The target, an SCP domain-containing protein from Lophotrochozoa: MGCCYSQIFKSKDLSAFAQKWAEHLAASNSFQHSDCMHKGDRLGENIACKWSSSGGDYSGKEACDQWYSEISKHDFKNEPRATGTGHFTQMVWKGSKEIGVGKAKTSGGKVIVVASYRPAGNLVGSYKENVNPPK

The starting antibody Fv: VH: QVQLQESGPGLVKPSETLSLTCAVSGHSILSDDSWGWIRQPPGRGLEWIGSIMNGRNTETNPSLKSRATISVDTSKNQFSLKLNSVTAADTAVYYCARGPLLLFIFDYWGQGTLVTVSS VL: DIQLTQSPSFLSASVGDRVTIICRASQGIGKNLAWYQQKPGKAPKLLIYAASKLQSGVPSRFSGSGSGTEFTLTISSLQPEDFATYYCQQDFRPPATFGQGTKVEIK

The site spanned helices, strands and loops. Heavy-chain CDR3 lay against Leu25, Phe31, Cys49 and Ile112, beside the polar Asn29 and Ser30. Both antibody chains met Trp51, while heavy-chain CDR1 and CDR2 reached Lys73 and Gln66. Antibody residues carry the prefix H: or L:, target residues have none, and numbering is sequential along each chain. All structures and binding effects described here were computed, not measured.

Step 1 introduced H:L103R in CDR3, where the leucine had packed against Asn29. The mutation was predicted to destabilize the complex. No reliable pose emerged to show what the arginine did, and the starting design remained the parent.

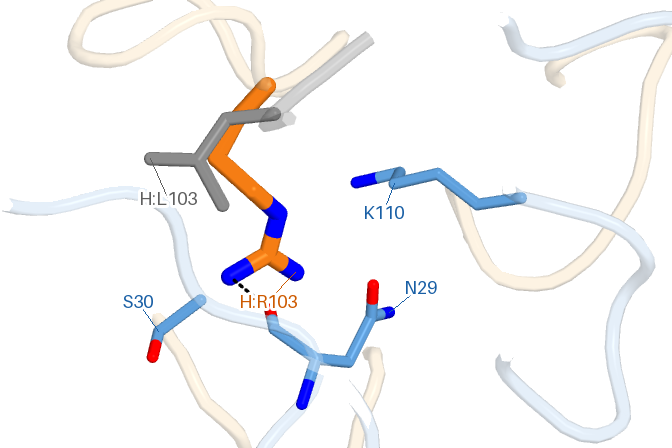
H:L103R near Asn29, Ser30 and Lys110, with the old side chain gray, the new one orange and target residues blue. These views use one predicted model apiece and draw its polar contacts as dashes; only those that persist from model to model count as bonds in the text.

Step 2 combined H:L103R with H:G55L and L:P94S. H:Leu103 had touched Asn29, H:Gly55 had no steady contact, and L:Pro94 had rested on Trp51, Ser52 and Ser53. The calculation disfavored the set. The pose was uncertain, though replacing both a glycine and a proline may have altered the loop shapes.

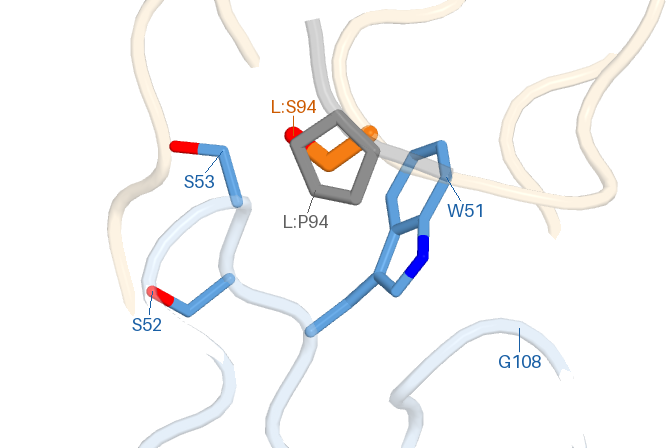
L:P94S beside Trp51, Ser52, Ser53 and Gly108.

Step 3 brought together H:L30F, H:L103H and L:F92M. The two leucines had contacted Lys73 and Asn29, respectively, while L:Phe92 had packed on Ser107 and Gly108 and hydrogen-bonded to Trp51 through its backbone. The predicted effect was negative. Without a dependable pose, no single mutation could be blamed.

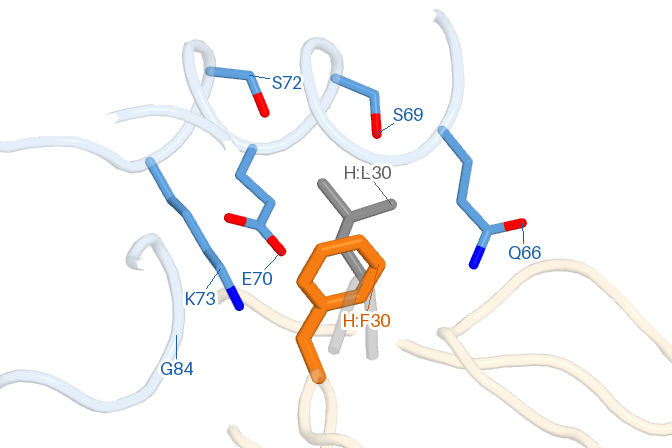
H:L30F near Gln66, Glu70, Lys73 and Gly84.

Step 4 paired H:L102Y with L:F92L. H:Leu102 had nestled among Leu25, Ser30, Phe31, Cys49 and Ile112, its backbone bonded to Lys110, and L:Phe92 had met Trp51, Ser107 and Gly108. The pair was expected to reduce affinity. The variant could not be placed confidently; tyrosine may have been too large and polar for that mostly hydrophobic pocket.

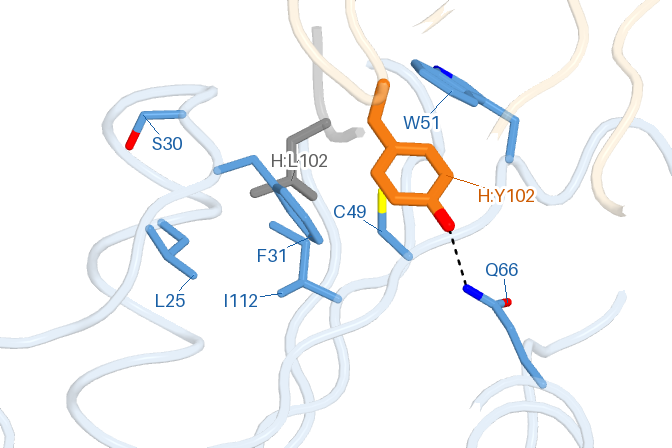
H:L102Y among Leu25, Phe31, Cys49 and Ile112.

In step 5 the mutations were H:N54M and L:D91Y. H:Asn54 had hydrogen-bonded to Tyr58 and the Cys49 backbone and packed on Gln66, whereas L:Asp91 had only brushed Trp51 and Lys110. Binding was predicted to diminish, with no trustworthy pose. Methionine cannot reproduce an amide's hydrogen bonds, a plausible cost, although the tyrosine may also have contributed.

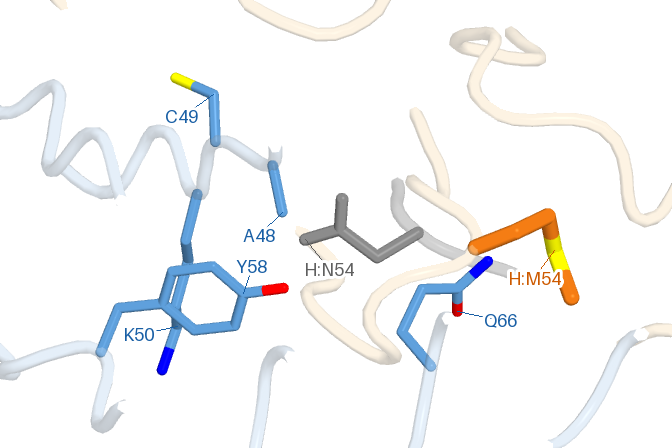
H:N54M, laid onto the parent's pose, near Cys49, Tyr58 and Gln66.

Step 6 changed CDR1 with H:L30I, H:S31H and H:D32E. The original residues had, in order, packed on Lys73, grazed Gln66 and packed on Phe31. Predicted binding was essentially unchanged, and the parent was retained. H:Ile30 added Ser69 and a backbone hydrogen bond to Gln66, H:His31 reached Gly84 and His87, and H:Glu32 bonded to His87. These gains were perhaps offset in CDR3, where H:Leu102 lost Phe31 and H:Phe104 lost Cys49 and Lys110.

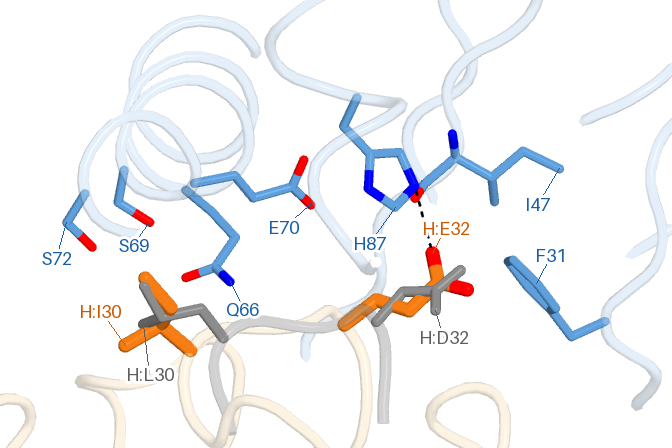
H:L30I and H:D32E with Phe31, Gln66, Ser69 and His87.

Step 7 made the single mutation H:R56A in CDR2, whose arginine had only skimmed Asp65 and Gln66. It was predicted to stabilize the complex, and the variant became the parent. The alanine still grazed Gln66, and H:Asp32 gained a hydrogen bond to His33, but H:Asn57 lost Lys50 and H:Leu101 lost Phe31. These contacts did not clearly explain the result. Possibly a long, charged side chain with no firm partner cost more to confine than it returned.

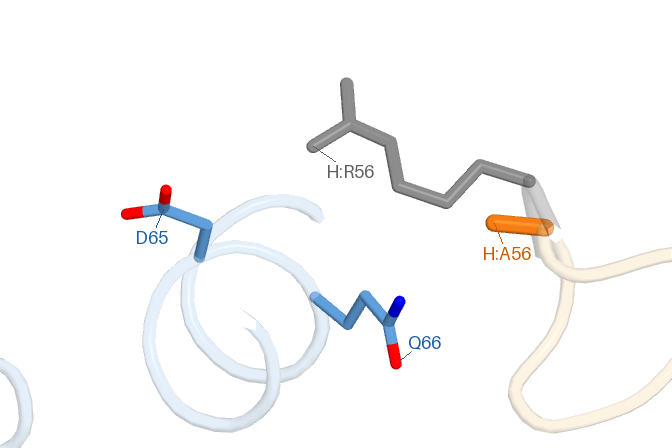
H:R56A next to Asp65 and Gln66.

Step 8 added H:S31G and H:L102I. In this parent the serine had no steady contact, while the leucine had packed on Leu25, Phe31, Cys49 and Ile112 and bonded to Lys110 through its backbone. The calculation favored the pair, and both were carried forward. The isoleucine kept all those contacts, and the glycine lightly touched His87. H:Ala56 now packed on Gln66, and H:Leu101 regained Phe31. Glycine's flexibility or isoleucine's branching may have let the loops settle more closely, but neither was tested alone.

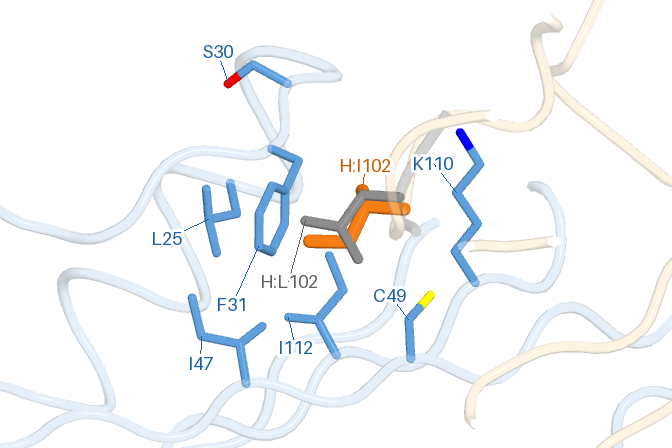
H:L102I among Leu25, Phe31, Cys49, Lys110 and Ile112.

Step 9 tested H:P100D, at a CDR3 proline that had made only glancing contact with Phe31. The predicted effect was negative, so the parent stood. The aspartate packed on Phe31 but formed no hydrogen bond to the target, and its charge may have been shielded from water without compensation.

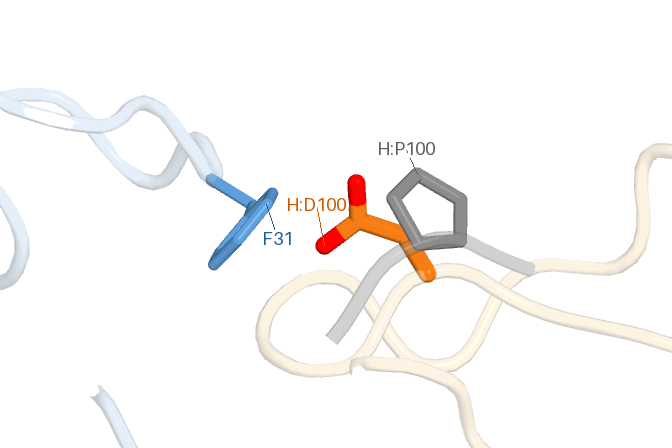
H:P100D beside Phe31.

Step 10 applied H:L103R to the current parent, in which the leucine lay against both Asn29 and Ser30. The mutation was expected to reduce affinity sharply. As in step 1, there was no credible pose from which to read a reason.

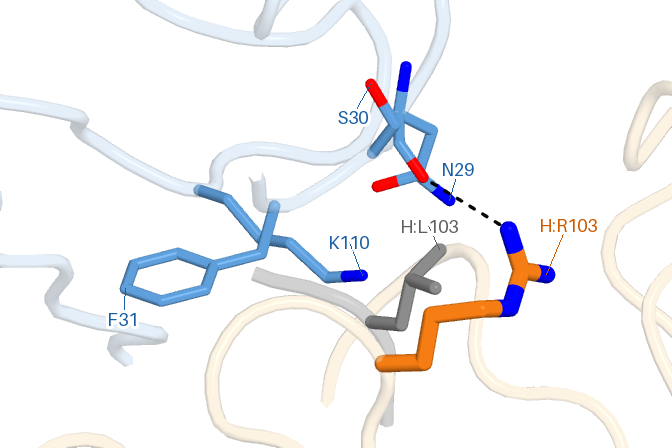
H:L103R near Asn29, Ser30, Phe31 and Lys110.

Step 11 joined H:L30F, H:P100R and H:L103F. H:Leu30 had packed on Lys73 and Gly84, H:Pro100 had grazed Phe31, and H:Leu103 had covered Asn29 and Ser30. This combination was strongly disfavored by the calculation. H:Phe30 exchanged Gly84 for Glu70, and both H:Arg100 and H:Phe103 pressed on Phe31. Meanwhile H:Asp32 lost Phe31 and H:Leu101 lost Cys49, suggesting that the added bulk displaced existing contacts.

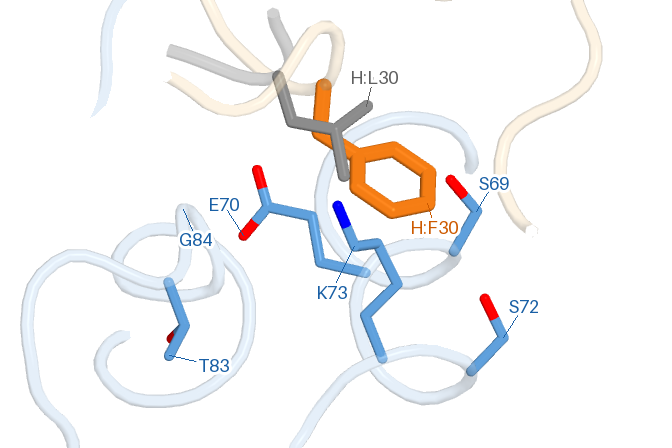
H:L30F near Glu70, Lys73 and Gly84.

Step 12 comprised H:M53I, H:P100V and H:L101A. The methionine had lain on Lys50 and Trp51, the proline at the edge of Phe31, and the leucine across Phe31, Ile47, Ala48 and Cys49. The set was predicted to destabilize the complex severely and gave no reliable pose. Alanine probably left much of the leucine's hydrophobic patch uncovered, though its share of the loss was not isolated.

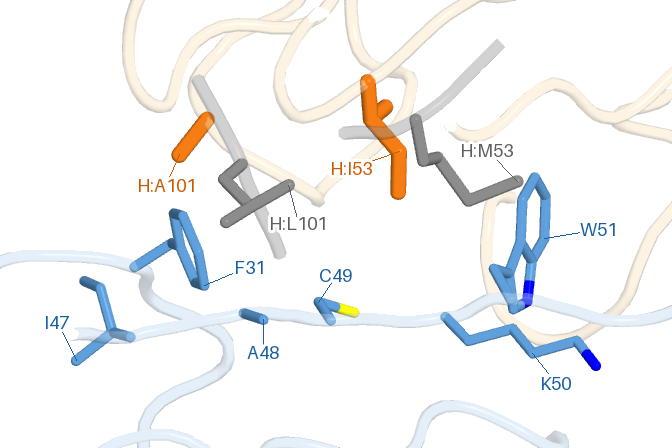
H:L101A and H:M53I with Phe31, Ile47, Cys49, Lys50 and Trp51.

Step 13 combined H:P100D, H:L103R and H:F104M. The proline had brushed Phe31, the leucine had packed on Asn29 and Ser30, and the phenylalanine had contacted Cys49, Trp51 and Lys110. The trio was predicted to boost binding and became the parent. H:Asp100 now hydrogen-bonded to the Phe31 backbone, and H:Arg103 to Ser30 and the backbones of Ser28 and Asn29. H:Met104 kept Trp51 and Lys110 but left Cys49. Elsewhere, H:Ser34 and H:Ser51 closed on Trp51, and H:Asn54 bonded to the Ile47 backbone. The H:Leu101–Ala48 and L:Ala96–Trp51 contacts were lost, as was a salt bridge between L:Asp91 and Lys110.

The aspartate and arginine had each been disfavored alone, so their effects depended on context. Their opposite charges may have compensated each other, or the flexible methionine may have let the loop reach its polar partners. No variant separated these possibilities.

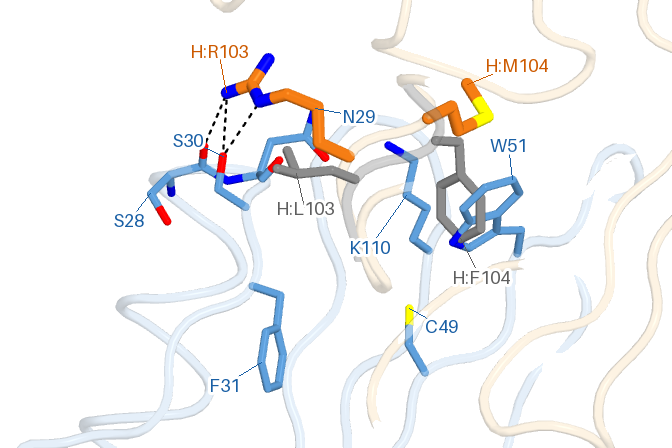
H:L103R and H:F104M with Ser28, Asn29, Ser30, Trp51 and Lys110.

Step 14 introduced H:S51R, H:N57D and L:F92E. H:Ser51 had touched Trp51, and L:Phe92 had packed on Ser107 and Gly108. H:Asn57 had lain against Lys50 and hydrogen-bonded to Tyr58, Gln66 and the Cys49 backbone. The predicted effect was strongly negative, and the pose was unresolved. Arginine may have crowded Trp51, while aspartate lacked the amide's hydrogen-bond donor and glutamate replaced a packing ring with a charge.

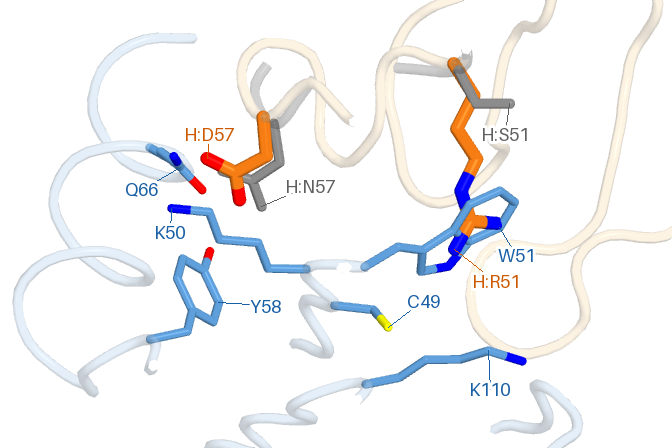
H:N57D and H:S51R, laid onto the parent's pose, near Cys49, Trp51, Tyr58 and Gln66.

Step 15 made L:A96L, at a light-chain CDR3 alanine that no longer held any steady target contact. It was predicted to diminish binding greatly and was not kept. The leucine reached Trp51, but H:Ser34 and H:Ser51 lost that residue, and H:Met53 lost Lys50. The larger side chain apparently pushed the tryptophan away from its heavy-chain partners.

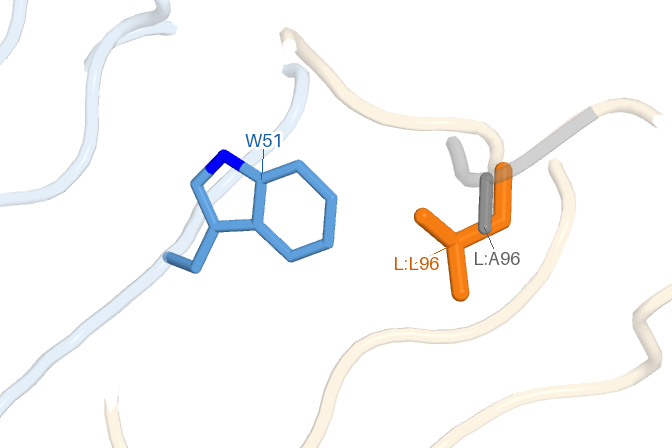
L:A96L beside Trp51.

The best design was therefore that of step 13, carrying H:S31G, H:R56A, H:P100D, H:L102I, H:L103R and H:F104M. It was expected to bind far better than the starting antibody, with moderate confidence in the modelled interface.

Its sequence: VH: QVQLQESGPGLVKPSETLSLTCAVSGHSILGDDSWGWIRQPPGRGLEWIGSIMNGANTETNPSLKSRATISVDTSKNQFSLKLNSVTAADTAVYYCARGDLIRMIFDYWGQGTLVTVSS VL: DIQLTQSPSFLSASVGDRVTIICRASQGIGKNLAWYQQKPGKAPKLLIYAASKLQSGVPSRFSGSGSGTEFTLTISSLQPEDFATYYCQQDFRPPATFGQGTKVEIK

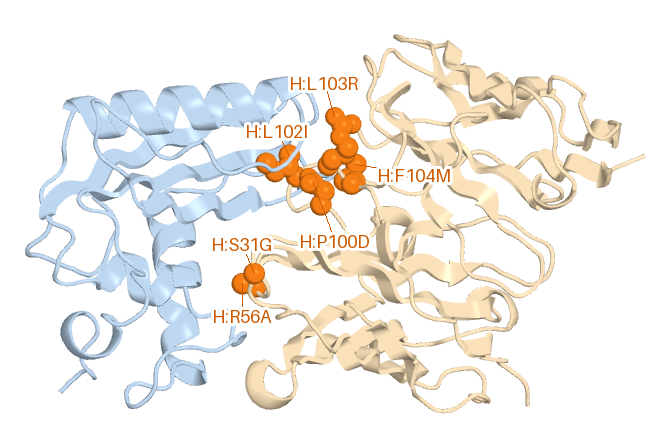
The whole final complex, with the target pale blue, the binder pale orange and side chains that differ from the start as orange spheres.

For this target, the predictions favored medium-sized aliphatic side chains, H:Leu101 and H:Ile102, on the patch formed by Leu25, Phe31, Cys49 and Ile112. Trp51 was best enclosed by H:Met53, H:Met104 and L:Pro94, with small residues at H:34, H:51 and L:96. The loop from Ser28 to Phe31 accepted hydrogen bonds from H:Asp100 and H:Arg103, but these were favored only as a set with H:Met104. The best design also kept amides at H:54 and H:57 to bond with the Cys49 backbone and its neighbors, H:Leu30 on Lys73, and L:Phe92 on Ser107 and Gly108. At the margin near Gln66, alanine was preferred to arginine at H:56.

The calculations argued against extra bulk at L:96 and against introducing either CDR3 charge alone. Less certainly, because the mutations came in groups, they discouraged shrinking H:Leu101, placing an aromatic ring at H:102 and replacing the CDR2 asparagines. A new contact was no guarantee of better predicted binding, particularly when it displaced others around Phe31, Cys49 or Trp51.